A phenylalanine on a loop of Flavobacterium phosphohistidine phosphatase is the landmark of this binding site: both helices of a 63-residue minibinder rest side chains against it. Around it lie a tryptophan, several asparagines and charged residues of both signs. Structures and outcomes alike are computed here, so each verdict comes from a prediction rather than an experiment.

The target: MKFKLSLIRHAKSSWEFPLDDRLRPLNERGIANAEKMRIALIREQCIPQKVYTSPAVRARTTAKIIMENQEASFPILEIAEELYTFEANNLERFVKKMNPKFSSVFLFGHNNAITDFVNKFGDLFIPNVPTAGWVTIEFEAESWAAITKGKTIRFITPSAL

The starting binder: QKKLSEEEIKEIFRLARQARKSLERYLNTKDEDIREDLLDQILYFLGQIDYIINGKEPEGPPV

Structure prediction before any mutation:
Amino acid sequence: MKFKLSLIRHAKSSWEFPLDDRLRPLNERGIANAEKMRIALIREQCIPQKVYTSPAVRARTTAKIIMENQEASFPILEIAEELYTFEANNLERFVKKMNPKFSSVFLFGHNNAITDFVNKFGDLFIPNVPTAGWVTIEFEAESWAAITKGKTIRFITPSAL
Amino acid sequence: QKKLSEEEIKEIFRLARQARKSLERYLNTKDEDIREDLLDQILYFLGQIDYIINGKEPEGPPV
């Protein structure tokens, strides 16, 4: 069976306020870059069956902006506490527990978890996944729990647009 | 100086590991845009460690 995993790092956040990290908002450049990625997602004609996001405001806001035009055919954007992590091992654990009825999934999260994950599971070395960067890996497996090495089929960034 | 809980020490350890990874990537690239992002990541992780160690003290009673 083929599974497609899209990982998106949240857009650039504001450093202006000594807020709880979970509450740090996007800055203006982050919002503009998320809008560019929304347009890119439409052009790629990529329609996920499920979308998960870290509970962090910066990740949730990035997800809402990028996924704005995807709501009619898809379940509600789901907040997953486990996606608030900087470590790929935790991200891998979450991915391997996903329901295999969803074969096309978007995850919104954080570095270095995303960069490390895509280098472990993809076939393209990516030195750094930038803010709002989008990587898609295609797996051939019986389930999310059984994924090993996949093919990196997409890497799109705001700066390349 | 505050006394760190076991969970706070574990979180500092995780953050320090992440700062080191970002620094290692910084050393292995010459791309200026990637380096700038990696410096932001390093400062982010170190800032979180600083916040845990030197962040808000327990609130005193209101007067």
């Amino acid at each position: 069976m083929k599974f497609k995993l899209s990982l998106i790092r949240h857009a650039k956040s504001s450093w202006e306020f000594p807020l709880d990290d979970r509450l740090r908002p996007l800055n203006e450049r982050g919002i503009a870059n998320a809008e560019k990625m929304r347009i890119a997602l439409i052009r790629e004609q990529c329609i996920p069956q499920k979308v998960y996001t870290s509970p962090a405001v910066r990740a949730r806001t990035t997800a809402k902006i990028i996924m704005e035009n995807q709501e009619a055919s898809f379940p509600i954007l789901e907040i997953a506490e486990e996606l608030y992590t900087f470590e790929a091992n935790n991200l891998e654990r979450f991915v391997k527990k996903m329901n295999p009825k969803f074969s096309s999934v978007f995850l919104f999260g954080h570095n270095n978890a995303i960069t490390d994950f895509v280098n472990k599971f993809g076939d393209l070395f990516i030195p750094n996944v930038p803010t709002a960067g989008w990587v898609t890996i295609e797996f051939e497996a019986e389930s999310w729990a059984a994924i090993t090495k996949g093919k990196t089929i997409r890497f799109i960034t705001p700066s390349a647009l | 100086q505050k006394k760190l809980s076991e969970e706070e020490i574990k979180e500092i350890f995780r953050l320090a590991r992440q700062a080191r990874k970002s620094l290692e990537r910084y050393l292995n690239t010459k791309d200026e845009d990637i380096r700038e992002d990696l410096l932001d990541q390093i400062l982010y992780f170190l800032g979180q460690i600083d916040y845990i160690i030197n962040g808000k003290e327990p609130e005193g009673p209101p007067v």

The binder's first helix touches that phenylalanine, F86, through L15 and Q18. It also forms salt bridges with target E87 and D116 and hydrogen bonds with target N112. The second helix pairs D37 and D40 with target R9 and K12, and sets Y44 among target W15, D21 and F86. A loop follows it. Each mutant is made from the best design so far and compared with it.

The first mutant, R25D/I34W, is a large predicted loss. In the starting binder, R25 on the first helix hydrogen bonds to target N112, lies against T115 and forms a salt bridge with D116, while binder I34 touches target P127. The mutant cannot be placed reliably, so its contacts are unknown. An aspartate facing target D116 would plausibly turn attraction into repulsion, though the bulky tryptophan may share the blame.

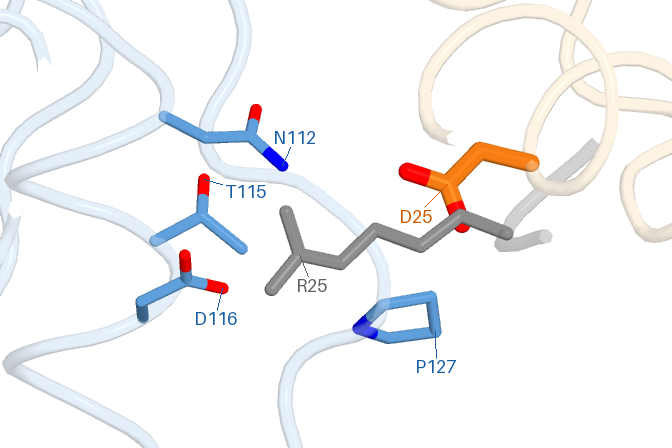
R25D near target N112, T115, D116 and P127, with the old side chain in gray, the new one in orange and target residues in blue. Throughout, dashed lines are the polar contacts of just the one model drawn; the text follows the consensus of the predictions, so the two can differ.

D40E/Q41D, on the second helix, also brings a large predicted loss. Binder D40 starts out paired with target K12, and binder Q41 leans on target R9 while hydrogen bonding to N128. No trustworthy arrangement emerges after the swaps. Acidic side chains look sensible beside this basic patch, so the result suggests that reach and geometry matter as well as charge.

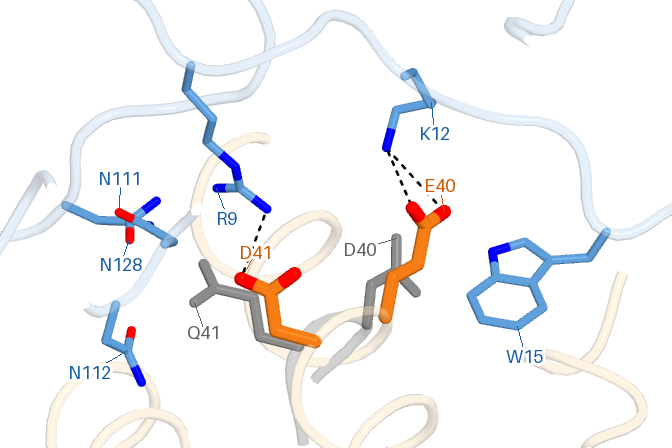
D40E and Q41D with target R9, K12, W15, N111, N112 and N128.

With Y44H/E57I comes a predicted gain. The smaller histidine keeps the contact with target W15 but, in this model, gives up the tyrosine's packing against D21 and F86 and its hydrogen bonds to D21 and R58. Binder Q18 also loses a hydrogen bond to the backbone of target F86. In return, the binder's loop engages: E57 had no stable partner, whereas I57 sits against target P18 and L19, and binder P61 now meets target W15. The new nonpolar contacts may outweigh the lost bonds, although neither swap is tested alone. Both are carried forward.

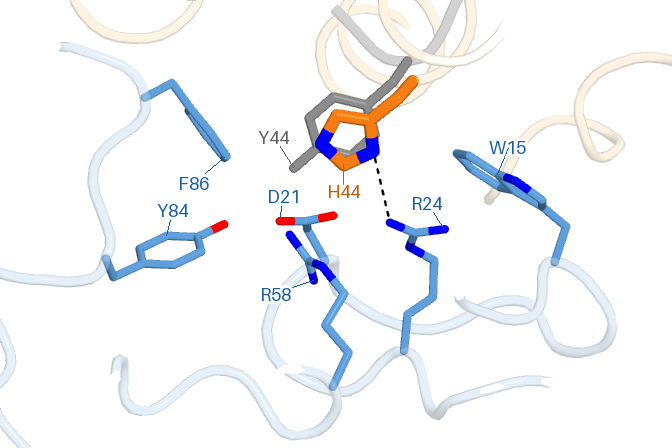
Y44H among target W15, D21, R24, R58, Y84 and F86.

L15G/Y51K produces a large predicted loss. Glycine removes the side chain that covered target F86 from the first helix. On the second helix, a tyrosine that only grazed target D20 becomes a lysine that forms a salt bridge with it. A likely reading is that the added ion pair cannot repay the lost hydrophobic packing, especially as glycine tends to destabilize a helix.

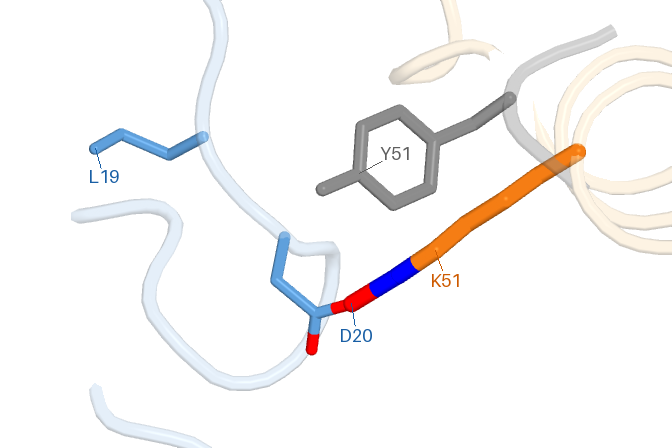
Y51K beside target L19 and D20.

R17K/I57L leaves the prediction essentially unchanged. Both swaps are conservative, yet binder position 17 loses its salt bridge with target E87, and position 57 no longer holds against target P18 and L19. The contacts do not explain why this costs so little, and they caution against treating either interaction as essential. The best design so far keeps R17 and I57.

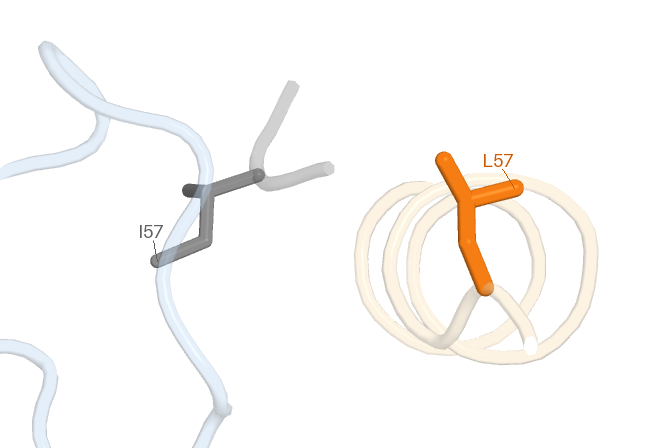
I57L, with the old binder laid onto the new pose and no target residue close enough to draw.

For R25F/G60W, the outcome is a large predicted loss. Binder G60 only skimmed target W15, whereas R25 engaged target N112, T115 and D116. The mutant's position on the target is too uncertain to read. Phenylalanine can supply neither the arginine's hydrogen bond nor its charge. Two very different replacements of R25 have now fared badly, which points to a need for arginine, though each came with a tryptophan elsewhere.

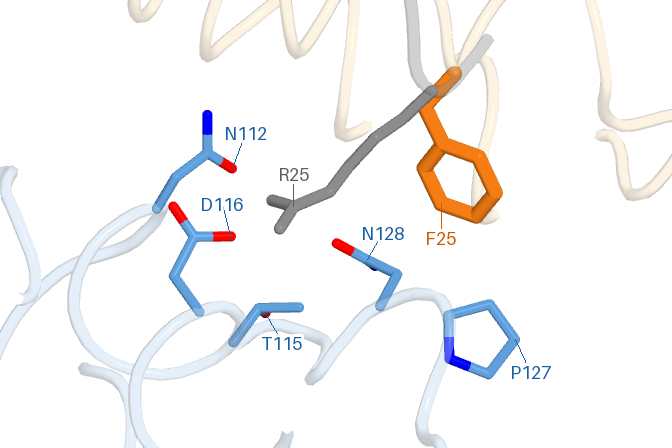
R25F with target N112, T115, D116, P127 and N128.

The mutant Q41D/P61S gives a predicted loss. Binder D41 forms a salt bridge with target R9, replacing the glutamine's packing there and its hydrogen bond to N128. Meanwhile binder D37 leaves target R9 and N128 for K12 and the backbone of T131, and binder E36 pairs with target R29. The new aspartate seems to displace its neighbor from an existing partnership. In the loop, serine loses the proline's contact with target W15, which may add to the cost.

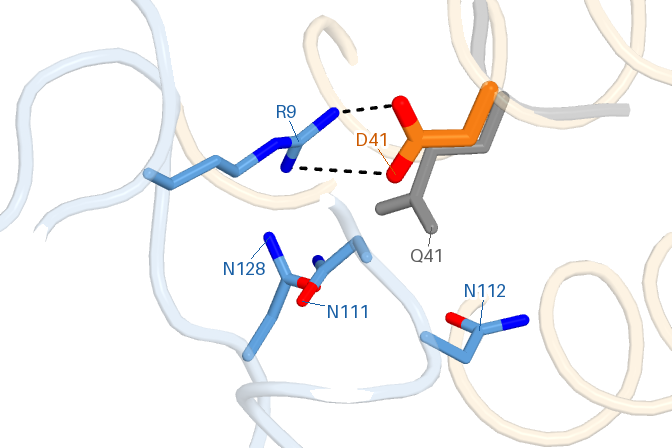
Q41D near target R9, N111, N112 and N128.

The single swap E59K makes no appreciable difference to the prediction. Either side chain at this loop position merely brushes target W15, and the binder tolerates I57 slipping off target L19. Reversing a charge probably matters little where it has no close partner. The swap is not kept.

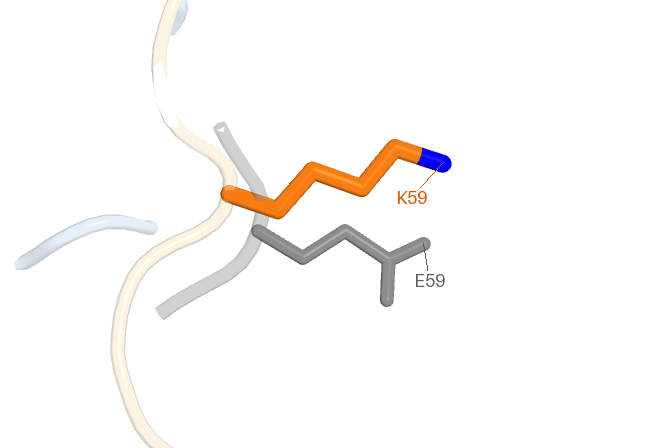
E59K, with no target residue near enough to be shown.

L15Q/D37E results in a large predicted loss. Glutamine at binder position 15 hardly reaches target F86, where leucine made firm contact. The longer E37 retains the salt bridge with target R9 and touches P130, but drops the hydrogen bond to N128. Nearby, binder L38 takes over from I34 against target N128, and binder Q41 adds hydrogen bonds to target N111 and N112. Extra hydrogen bonds evidently do not guarantee a better design. Both mutants lacking L15 weaken its contact with target F86, a plausible common cause, though neither isolates it.

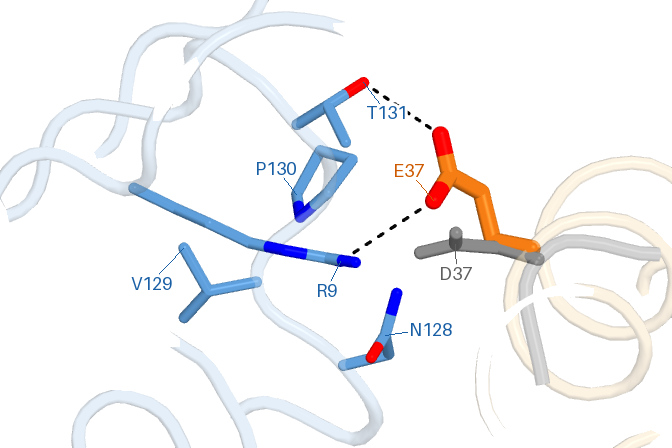
D37E with target R9, N128, V129, P130 and T131.

Q48L, on the second helix, yields a predicted gain. In the best design so far, the glutamine lies against target D21 and F86, and leucine has the same two partners. Because this swap stands alone, the credit is its own. The likely difference is the quality of the contact, since a nonpolar side chain suits a phenyl ring and avoids the cost of partly burying an amide. L48 is carried forward.

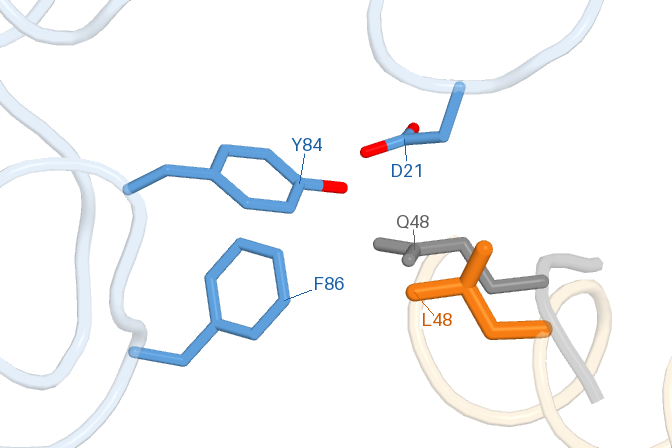
Q48L beside target D21, Y84 and F86.

After F45Y, the prediction stays about level. The binder's ring still rests on target F86, and its new hydroxyl hydrogen bonds to the backbone of target N111 and N112. Those bonds may only repay the cost of taking the hydroxyl out of water. Either aromatic residue serves, and F45 stays.

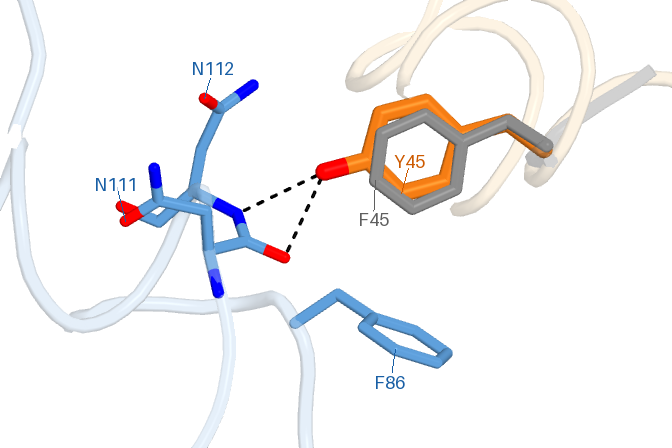
F45Y with target F86, N111 and N112.

L48V comes out as a predicted loss. The shorter valine still touches target D21 but no longer reaches F86. Elsewhere, binder Q41 moves its hydrogen bond from target N128 to R9, and binder Y51 settles against target D20. Taken together, glutamine, leucine and valine suggest that position 48 needs both nonpolar character and enough length to meet the ring. Valine's weaker preference for helices may also count.

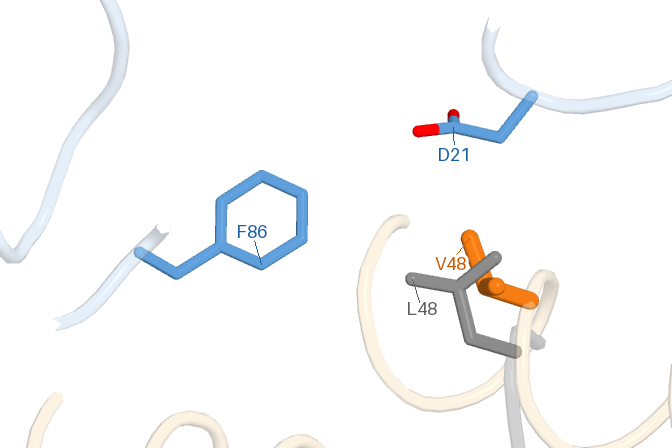
L48V next to target D21 and F86.

The pair D37S/F45L leads to a large predicted loss. Serine lacks the charge with which binder D37 held target R9, and may be too short to hydrogen bond to N128. Leucine removes the binder's aromatic ring from beside target F86. The modelled complex is too uncertain to show new contacts, and either swap, or both, could be responsible.

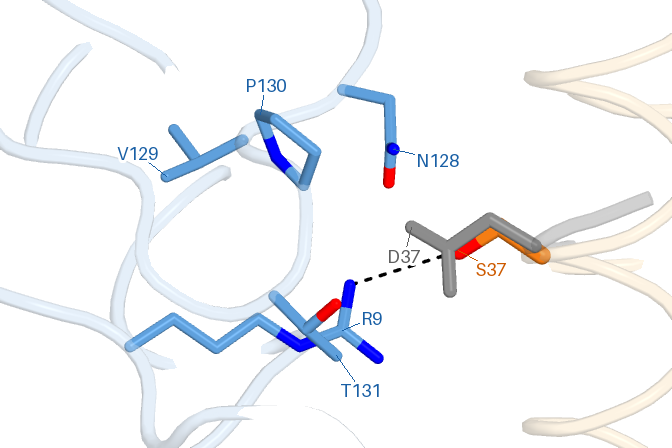
D37S near target R9, N128, V129, P130 and T131.

R14S/I34M delivers a predicted gain. On the first helix, R14 simply lay against target E87, whereas serine hydrogen bonds to it, and binder Q18 gains a hydrogen bond to the same glutamate. On the second helix, I34 by this stage touches target N128, while methionine spans both P127 and N128. A small donor may let polar groups gather around the glutamate, and a flexible methionine may follow the target's loop more closely. Their contributions cannot be separated, and both swaps join the best design so far.

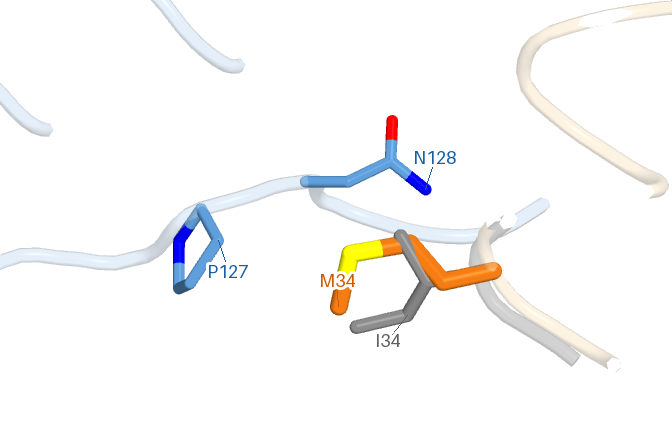
I34M beside target P127 and N128.

Q41D/E59K registers a predicted loss. Once again binder D41 pairs with target R9 and forfeits the glutamine's hydrogen bond to N128. Binder D37 again abandons those two residues for target K12, and binder E36 pairs with target R29. Position 59 still only grazes target W15. Since E59K alone was neutral in an earlier design, Q41D is the probable cause, apparently because two acids compete for one arginine.

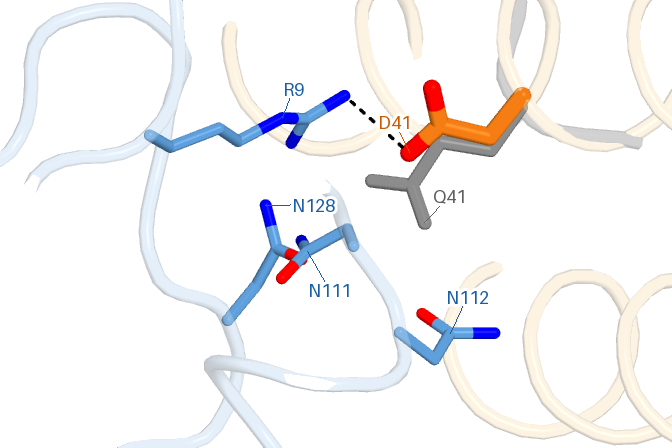
Q41D with target R9, N111, N112 and N128.

From Q18I/G60L comes a predicted loss. Binder Q18 touched target F86 and hydrogen bonded to E87 and N112, reaching the latter through its backbone too. Isoleucine contacts all three residues but makes none of those bonds, and binder L15 loses its hold on target F86. In the loop, L60 makes fuller contact with target W15 than glycine did. That addition appears too little to offset the disruption on the first helix.

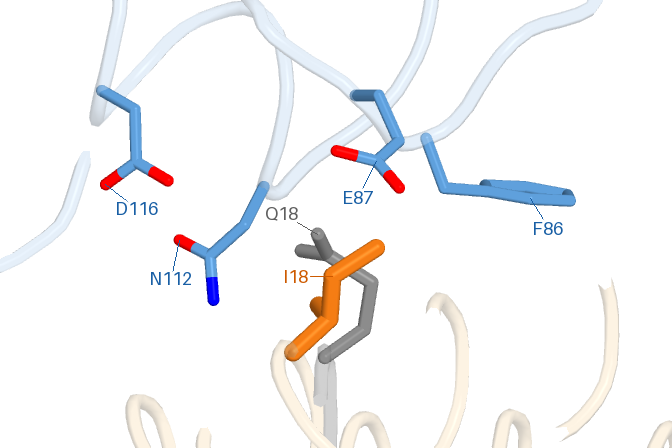
Q18I among target F86, E87, N112 and D116.

The best design overall carries R14S/I34M/Y44H/Q48L/E57I. It represents a large predicted gain over the start, and its interface is modelled with confidence. In this complex, binder H44 touches target D21 and F86 as well as W15, and hydrogen bonds to D21, so it does more than it first appeared to.

Its sequence: QKKLSEEEIKEIFSLARQARKSLERYLNTKDEDMREDLLDQILHFLGLIDYIINGKIPEGPPV

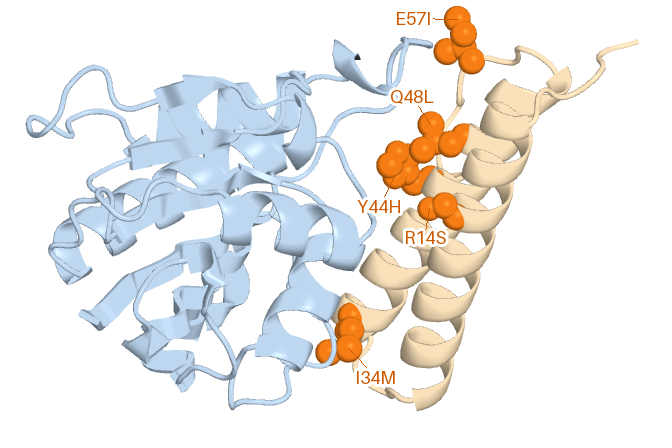
The whole final complex, with the target in pale blue, the binder in pale orange and the side chains that differ from the start as orange spheres.

The predictions favor a binder that surrounds target F86 with nonpolar side chains: leucine at 15, phenylalanine or tyrosine at 45, and leucine at 48. The evidence is cleanest at 45 and 48, where single swaps were tested. Around that core they favor specific polar partners. These are binder Q18 for target E87 and N112, binder R25 for target N112 and D116, binder D37 and a neutral Q41 for target R9 and N128, and binder D40 for target K12. Binder S14 with M34, and H44 with I57, are favored as pairs, while binder positions 17, 57 and 59 tolerate some variation.

The changes to avoid, mostly inferred from paired swaps, are shortening or making polar the leucines against target F86, replacing binder R25 or D37, trading the hydrogen bonds of binder Q18 for packing alone, and placing a competing acid at binder position 41.